A tyrosine projects from a loop of the molybdopterin synthase sulfur carrier subunit, at one side of the site considered here. Around it, the target offers a leucine and a glutamate, a hydrophobic patch on its strands, and a pair of prolines near the C-terminus. All structures and binding outcomes described here are computational predictions, and none has been measured.

The target sequence is: MASSSDVANATTAASAAAGGTCTLLLFAAASAYTDAESLTLAAPTTLGAIFRTLDARFPGFLPKILASAAVTLNLEYVDVVFPEMGEAEGESENEERWERWQRDLEGWSVAVQVGDEVGIIPPVSSG

The starting design, a 92-residue minibinder, is: SDEEELRELIEEFLKIADEAQSAPDSDFKEIKKEALRVLIKIYKIAAKLGDKELVDLANQLMFLLMKIRDDPGDFRELMREYKVEFEKELEQ

Backbone model:
């Protein structure tokens, strides 16, 4: 069960001590949007924290790229649900909204350890 | 050369596609992971060579393999379909 308590226990305490990284592999539109084929991110962390980091660093990444993408962890499919990005609830970046998503959305609490690879594979836009 | 490496990777993908047809369902996740690993390498070399058609082919299969989730039958069907497409790439 990918609960926020399991993820918080695995990532929050360990990341202060571990100080490592994971690799994010970006394909197709994800690579184009970020102008990168890969990124190095802090680990341990969670998929949800990674999604938040991507959206903050590359505005619009969540609705424009992640919402239609498949997500892998170490080359295995991860069942992840993405929110519809409505404009309801707060006018600024809302910490409580991201915390709710982190807690409630399937896949967001999945732990990402030092040395893990996360893949972002959006569909090909046929032309 | 990159072209020779690409040919070898495509041949490896074709072997994996054949293995997908005969392997037991219990091996499906491992064979899928092997396919994904090879497809990522094909994608990267195709991008380096500027072969956009092959880049799109590899990415589309990677995406579709994830969309079928944990269904061995759908996996075999996709691998069978894309075997034909990748065989065409060897004829170049």
């Amino acid at each position: 069960m990918a609960s926020s308590s399991d993820v918080a226990n695995a990532t929050t305490a360990a990341s202060a001590a571990a100080g490592g990284t994971c690799t994010l592999l970006l394909f197709a539109a994800a690579s184009a949007y970020t102008d990168a084929e890969s990124l190095t991110l802090a680990a341990p962390t969670t998929l949800g924290a990674i999604f938040r980091t991507l959206d903050a660093r590359f505005p619009g990444f969540l609705p424009k790229i992640l919402a239609s993408a498949a997500v892998t962890l170490n080359l295995e499919y991860v069942d992840v649900v993405f929110p519809e990005m409505g404009e309801a609830e707060g006018e600024s970046e809302n910490e409580e909204r991201w915390e709710r998503w982190q807690r409630d959305l399937e896949g967001w609490s999945v732990a990402v350890q030092v040395g893990d690879e996360v893949g972002i594979i959006p569909p090909v836009s046929s032309g | 050369s990159d072209e020779e490496e690409l040919r070898e990777l495509i041949e490896e993908f074709l072997k994996i596609a054949d293995e997908a047809q005969s392997a037991p369902d219990s091996d499906f996740k491992e064979i899928k992971k092997e396919a994904l690993r090879v497809l990522i390498k094909i994608y990267k070399i195709a991008a380096k060579l500027g072969d956009k058609e092959l880049v799109d082919l590899a990415n589309q299969l990677m995406f579709l393999l994830m969309k079928i989730r944990d269904d061995p039958g759908d996996f075999r069907e996709l691998m069978r379909e894309y075997k034909v497409e990748f065989e065409k790439e060897l004829e170049q």

The binder's second helix lies against target Phe27, Ala28, Leu75 and Glu76. Its third helix spans the target from Val124 and the prolines, across Ile121 and Ala70, to the tyrosine, Tyr77. Each trial mutates the best binder so far, termed the baseline.

The predicted consequence of F28L+M66E+R69L is strengthened binding. On helix 3, Glu66 keeps the methionine's contacts with target Ala70 and Tyr77, but loses Thr72 and lies near the like charge of Asp79. Binder loop position 69 gives up its hydrogen bond to Tyr77, and position 28 has no steady contact before or after. However, binder Lys32 and Leu36 now meet Tyr77, and the backbone of Met62 hydrogen bonds to it. This new seating of the tyrosine may outweigh the losses. All three mutations enter the baseline.

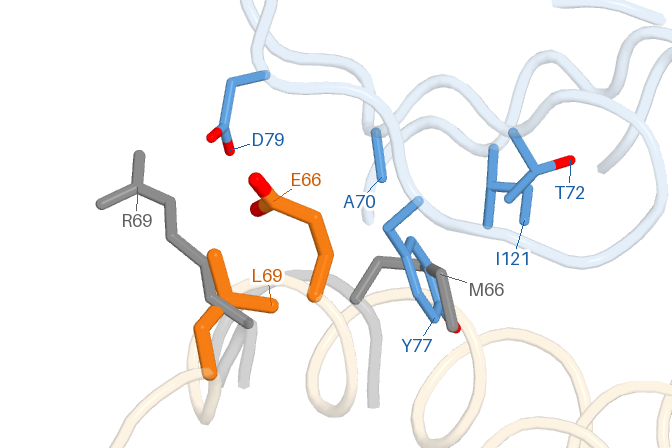
M66E+R69L near target Ala70, Tyr77 and Asp79, with old side chains gray, new ones orange and target residues blue. These views use one predicted model apiece and draw its polar contacts as dashes; the text follows the consensus of the predictions, so the two can differ.

Where K33Y+F63Y is made, predicted affinity falls steeply. Binder Tyr33 exchanges the lysine's contact with target Leu75 and salt bridge to Glu76 for a contact with Tyr77. Binder Tyr63 stays on target Ile121 and the prolines but loses Ala69. Either the missing charge pair or a hydroxyl on a nonpolar surface could be costly, and the baseline stands.

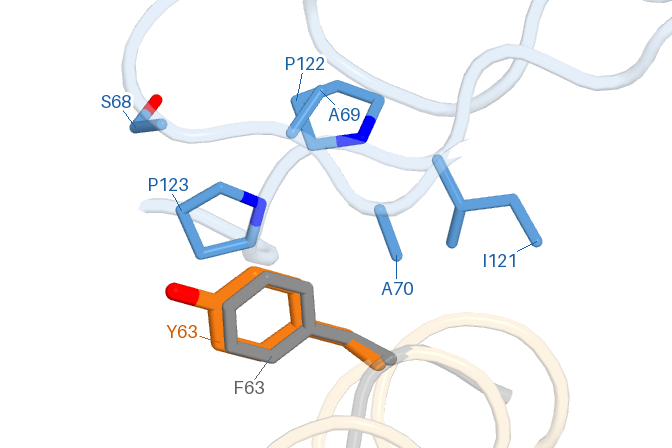
F63Y beside target Ala69, Ile121, Pro122 and Pro123.

Here L36F+E66L is examined, and modelled binding is greatly diminished. In the baseline, binder Leu36 rests against target Leu75 and Tyr77, while Glu66 also borders Tyr77. The variant cannot be placed reliably, so crowding around the tyrosine is only a conjecture.

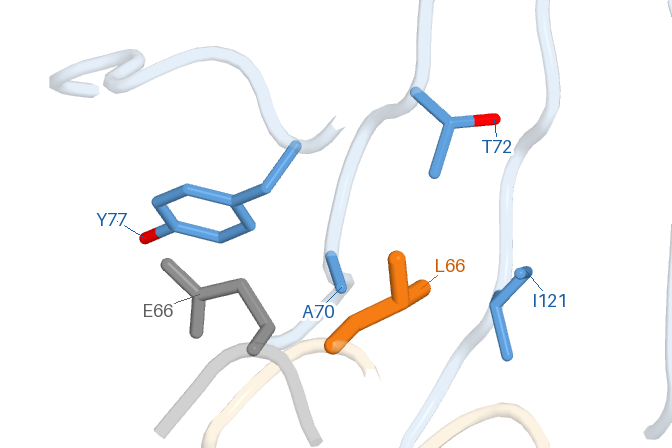
E66L beside target Ala70, Thr72 and Tyr77.

The K33I+I40W+L65W variant seems, by prediction, to bind far less strongly than the baseline. It removes the charge paired with target Glu76 and puts bulky indoles where binder Ile40 meets target Phe27 and binder Leu65 meets Tyr77. Its position on the target is uncertain, leaving these possible costs unresolved.

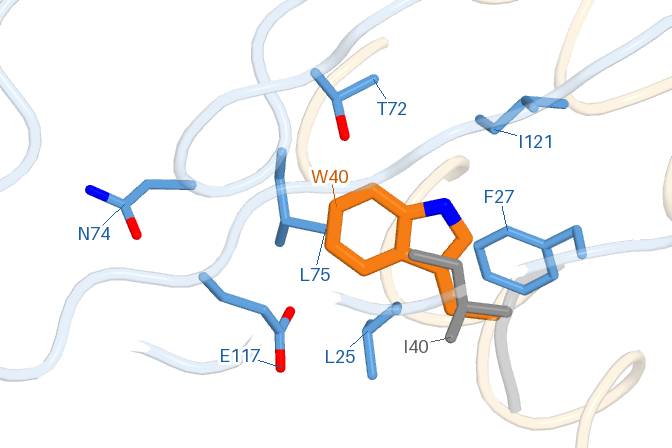
I40W, laid onto the earlier pose, near target Leu25, Phe27 and Leu75.

In essence, K32Y+E66R leaves computed binding where it was. Binder position 32 still touches target Tyr77, position 66 still touches Ala70 and Tyr77, and Phe63 gains a contact with Ala70. Reversing the charge removes the like-charge pairing with target Asp79 without evident benefit, suggesting that this repulsion is minor or that the mutations offset each other. Neither is retained.

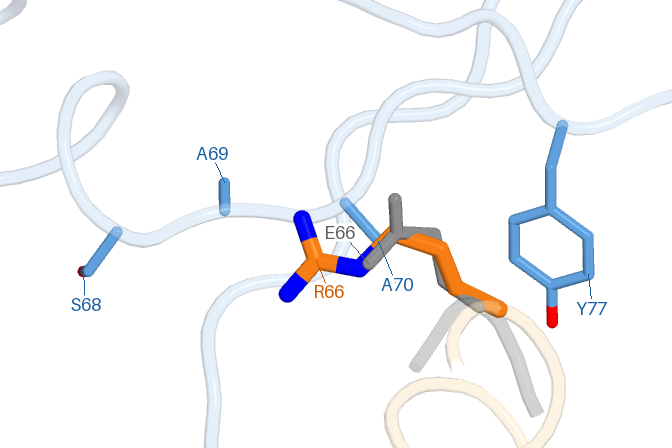
E66R beside target Ala70 and Tyr77.

Next to the baseline, the Y43W+F63I variant is predicted to bind much worse. Binder Trp43 reaches target Leu25 as well as Phe27, but forfeits the tyrosine's hydrogen bond to the Ala28 backbone, while binder Ile63 loses target Ala69. Helix 2 also changes partners: Ile40 moves from target Phe27 to Leu75, Lys32 leaves Tyr77, and Lys33 leaves Leu75. A new salt bridge from binder Lys44 to target Glu117 apparently fails to compensate.

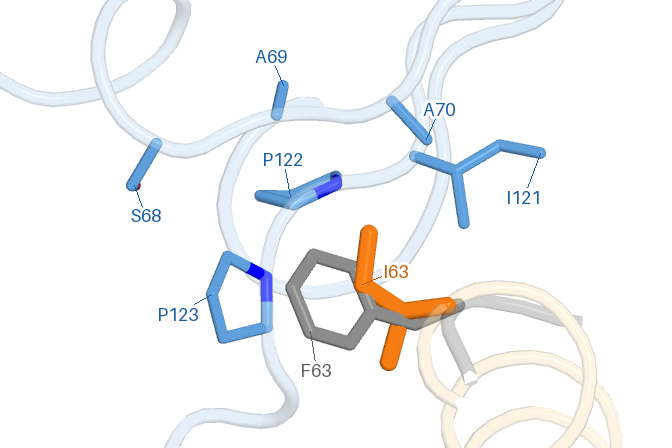
F63I beside target Ala69, Ile121, Pro122 and Pro123.

The expected consequence of Y43K+K44I+E66V is severely weakened binding. The binder loses the ring that lies on target Phe27, a lysine that only grazes Leu25, and the glutamate beside Tyr77. Loss of the ring and its hydroxyl is a plausible cause, though no dependable arrangement emerges to confirm it.

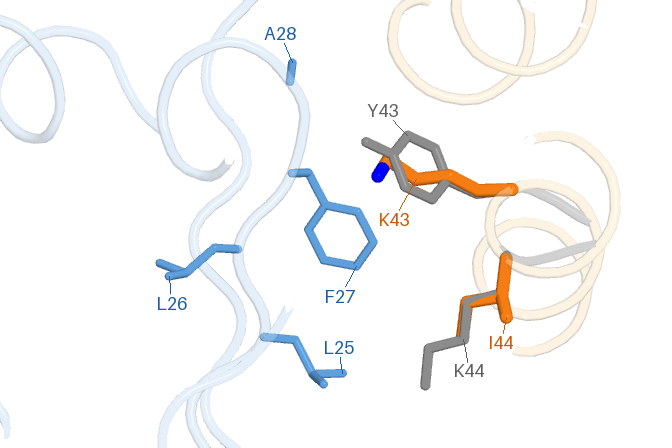
Y43K+K44I, laid onto the earlier pose, near target Leu25, Phe27 and Ala28.

Where K32N+Y43W+E66Y is introduced, modelled affinity drops sharply. The shorter binder Asn32 scarcely reaches target Tyr77, although Tyr66 maintains the contacts with Ala70 and Tyr77. Binder Trp43 again touches target Phe27 without bonding to Ala28, which suggests that an aromatic surface alone does not replace the tyrosine.

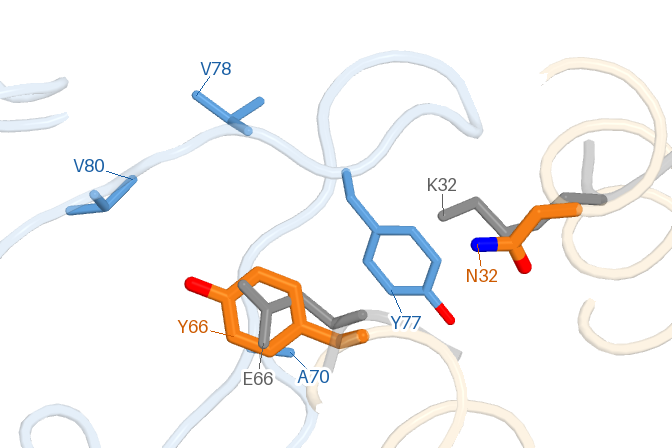
E66Y+K32N around target Ala70 and Tyr77.

This trial examines K33I+L36F+E66D, which greatly diminishes predicted binding. Binder Ile33 remains against target Leu75 and Glu76 but cannot form a salt bridge. Binder Phe36 extends to target Thr72 and Ile121, and Asp66 keeps the glutamate's neighbours, including Asp79. The broader hydrophobic contact may fit poorly, or may fail to repay the lost charge pair.

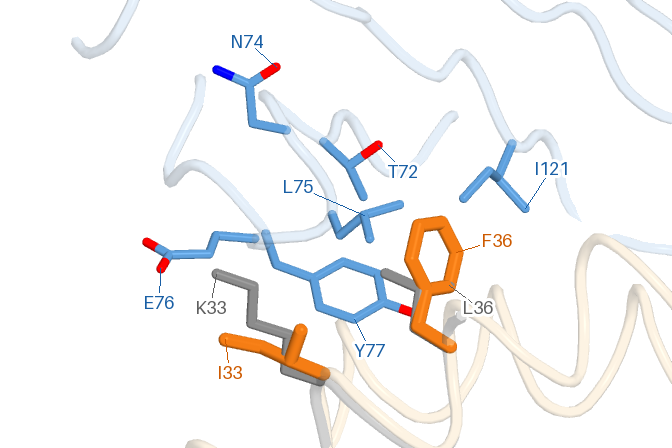
L36F+K33I near target Thr72, Leu75, Glu76 and Tyr77.

It appears from the models that L36E+N59T binds far less strongly than the baseline. No trustworthy complex results, but the old contacts suggest two liabilities. A carboxylate replaces the leucine against target Leu75 and Tyr77, and threonine may be too short to reproduce the hydrogen bond from binder Asn59 to the backbone of target Pro122.

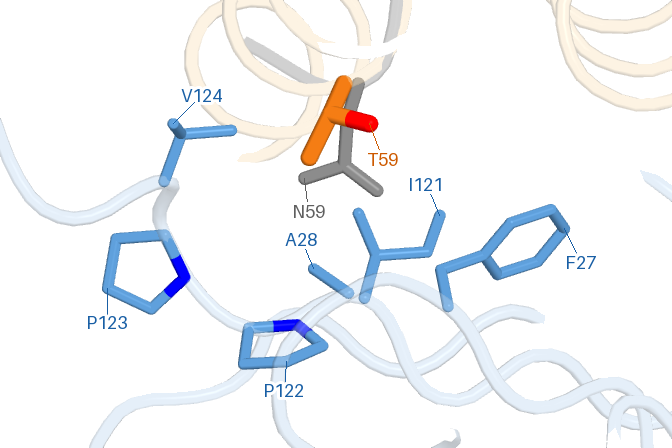
N59T, laid onto the earlier pose, near target Pro122 and Val124.

Overall, Y43S+E66F pushes computed binding far downward. Serine retains a hydroxyl at binder position 43, but lacks the ring that covers target Phe27 and carries that hydroxyl out to Ala28. Phenylalanine adds bulk beside target Ala70 and Tyr77. With the variant's placement unresolved, neither change can be singled out.

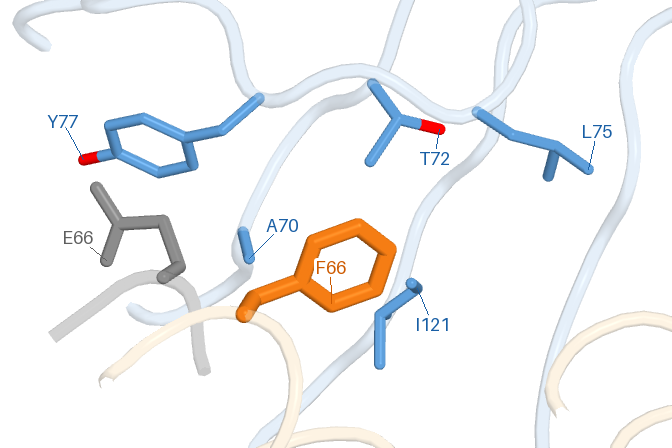
E66F beside target Ala70, Thr72 and Tyr77.

Compared with the baseline, L36Y+R37M+Y43Q is expected to bind much worse. Binder Leu36 and Arg37 both adjoin target Leu75, and Tyr43 lies on Phe27, so helix 2 is altered at two separate footholds. The new contacts cannot be established with confidence.

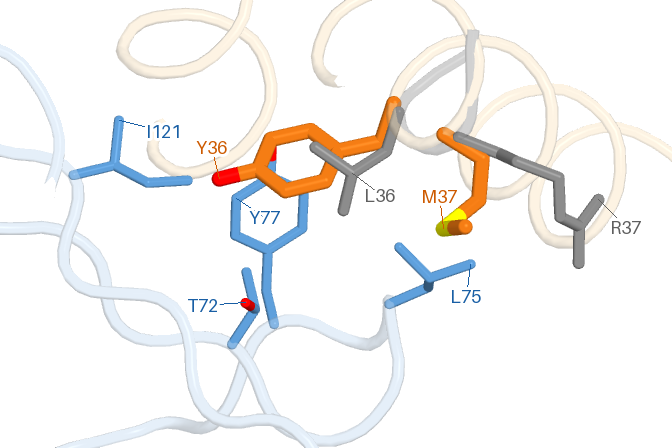
L36Y+R37M, laid onto the earlier pose, near target Leu75 and Tyr77.

The modelled consequence of Y43D+N59Q+Q60R is greatly weakened binding. The original side chains hydrogen bond to the target backbone at Ala28, Pro122 and Val124, respectively. Such bonds depend on reach and direction, so even polar replacements may break them, although the variant's arrangement is too uncertain to show this.

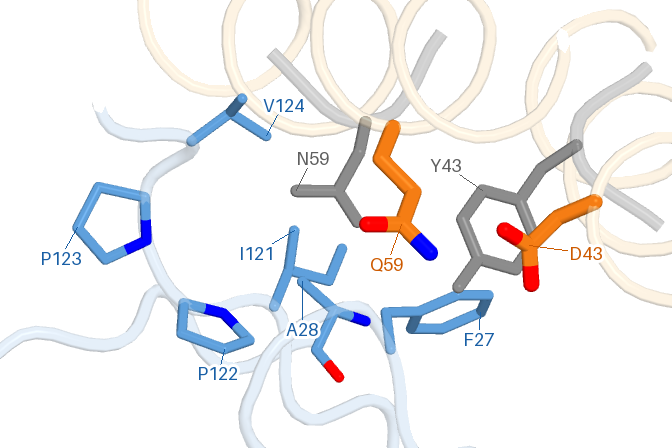
N59Q+Y43D near target Phe27, Ala28, Pro122 and Val124.

Where L36E+D56I+E66A is made, expected affinity declines steeply. Charge again enters the hydrophobic contact with target Leu75, the binder aspartate beside target Val124 is replaced, and alanine offers little surface to Ala70 and Tyr77. Any of these might contribute, as the binder finds no well-defined position.

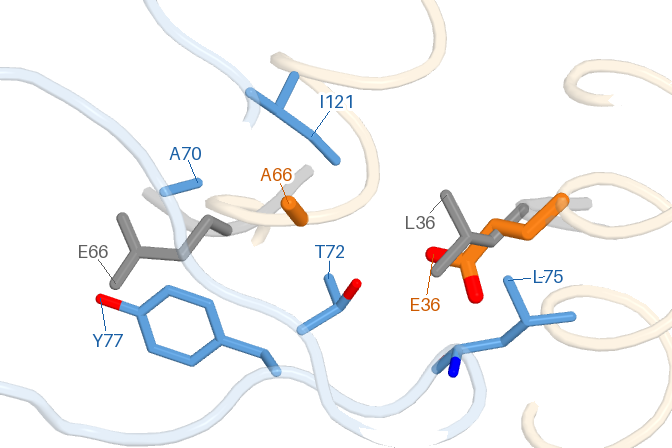
L36E+E66A near target Ala70, Leu75 and Tyr77.

Here F63W+E66D is examined, and predicted binding is enhanced. Binder Trp63 gives up target Ala69 but keeps Ile121, Pro122 and Pro123, and adds a hydrogen bond to the Ser68 backbone. An indole suits this spot, offering both a flat face for the prolines and an NH donor. Binder Asp66 retains target Ala70 and Tyr77 and is no longer close to Asp79, unlike in the earlier variant containing E66D. Either mutation may contribute, and both pass into the baseline.

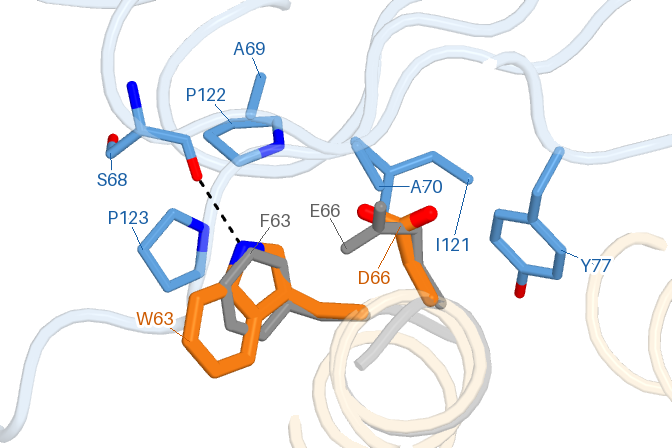
F63W+E66D near target Ser68, Ala70, Tyr77, Ile121 and Pro123.

The Y43H+L65R+D66N variant seems, as modelled, to bind far less strongly than this new baseline. Binder His43 touches target Phe27 but lacks the bond to Ala28. Binder Arg65 and Asn66 preserve their predecessors' contacts, while Lys32 disengages from target Tyr77. The missing hydrogen bond echoes the Trp43 variants and may explain part of the decline.

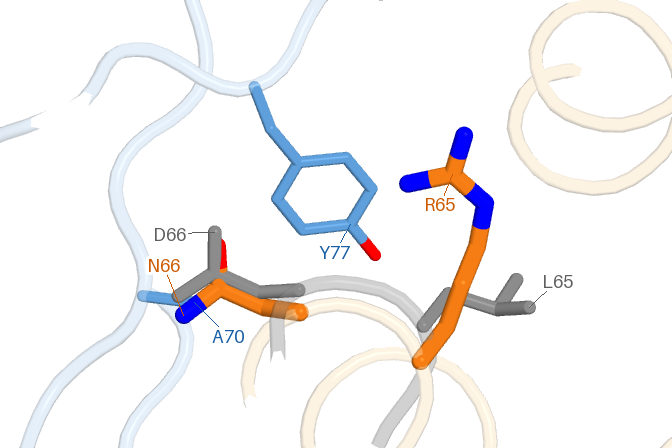
D66N+L65R beside target Ala70 and Tyr77.

In short, Y43M+N59F+M62V drives predicted binding sharply downward. The first two mutations remove the groups that bond to the target backbone at Ala28 and Pro122. The third shortens the methionine spanning target Phe27 and Ile121, which could leave a central gap, though no reliable structure is obtained.

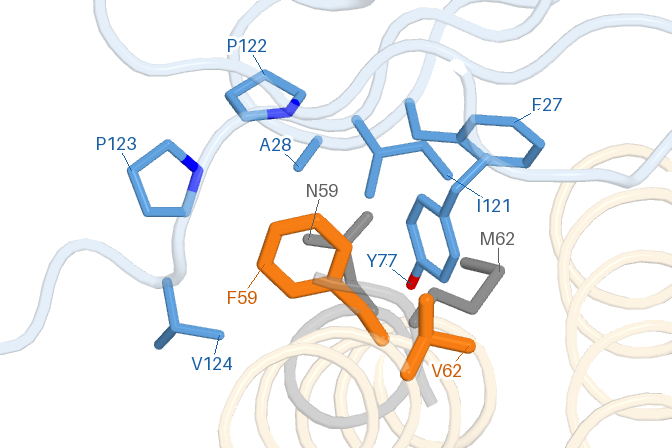
N59F+M62V near target Phe27, Ile121 and Pro122.

Relative to the baseline, Q60L+D66L is computed to bind much worse. Binder Leu60 loses the hydrogen bond to the backbone of target Val124 and merely brushes that residue. Binder Leu66 spreads onto target Thr72 and Ile121, and Lys67 reaches Ala70. Meanwhile, binder Leu36 loses Thr72 and Leu75, and Lys33 also loses Leu75, so the gains on helix 3 may come at the expense of helix 2.

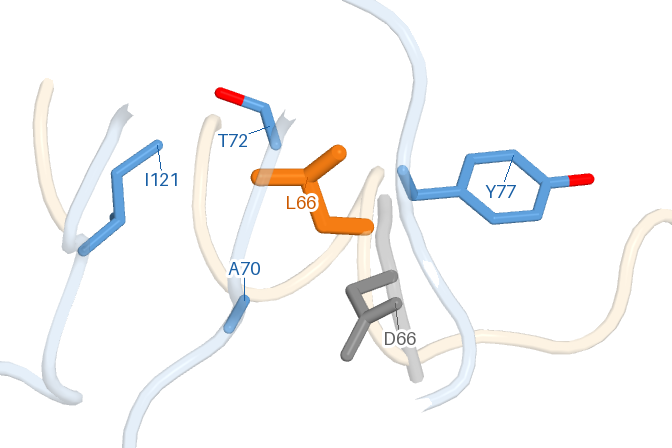
D66L beside target Ala70, Thr72, Tyr77 and Ile121.

The predicted consequence of L36E+N59K is much weaker binding. Glutamate replaces a leucine nestled among target Thr72, Leu75 and Tyr77, and lysine replaces the amide bonded to Pro122. Burying unpaired charges is generally costly, but the variant's placement is too doubtful to establish that cause. Neither mutation is kept.

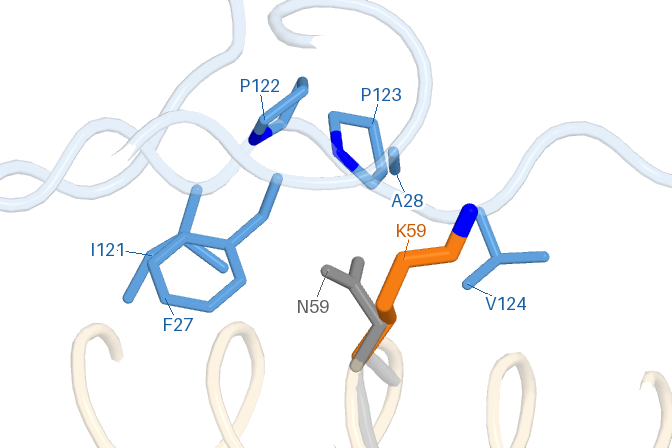
N59K, laid onto the earlier pose, near target Pro122, Pro123 and Val124.

The best design overall carries F28L+F63W+M66D+R69L relative to the start. It has a confidently modelled interface and is predicted to bind far better than the starting design.

Its sequence is: SDEEELRELIEEFLKIADEAQSAPDSDLKEIKKEALRVLIKIYKIAAKLGDKELVDLANQLMWLLDKILDDPGDFRELMREYKVEFEKELEQ

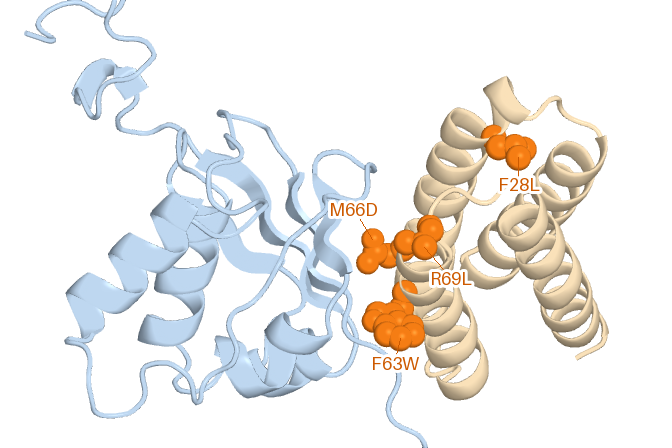
The final complex, with the target pale blue, the binder pale orange and side chains that differ from the start as orange spheres.

Because every trial combines mutations, preferences at single positions remain inferences. The predictions favor a hydrophobic centre of moderately sized side chains, with binder Leu36 against target Leu75 and Tyr77, Ile40 on Phe27, and Met62 across Phe27 and Ile121. Around it, they favor side chains that reach the target backbone: binder Tyr43 to Ala28, Asn59 to Pro122, Gln60 to Val124 and Trp63 to Ser68. Binder Lys33 supplies a positive partner for target Glu76, while Lys32, Leu65 and Asp66 surround target Tyr77. Position 66 is acidic in both improved designs, although arginine appears tolerable. The predictions disfavor variants that replace Tyr43 or Asn59, put a charge or a ring at position 36, or trade the salt bridge or these backbone hydrogen bonds for more hydrophobic surface.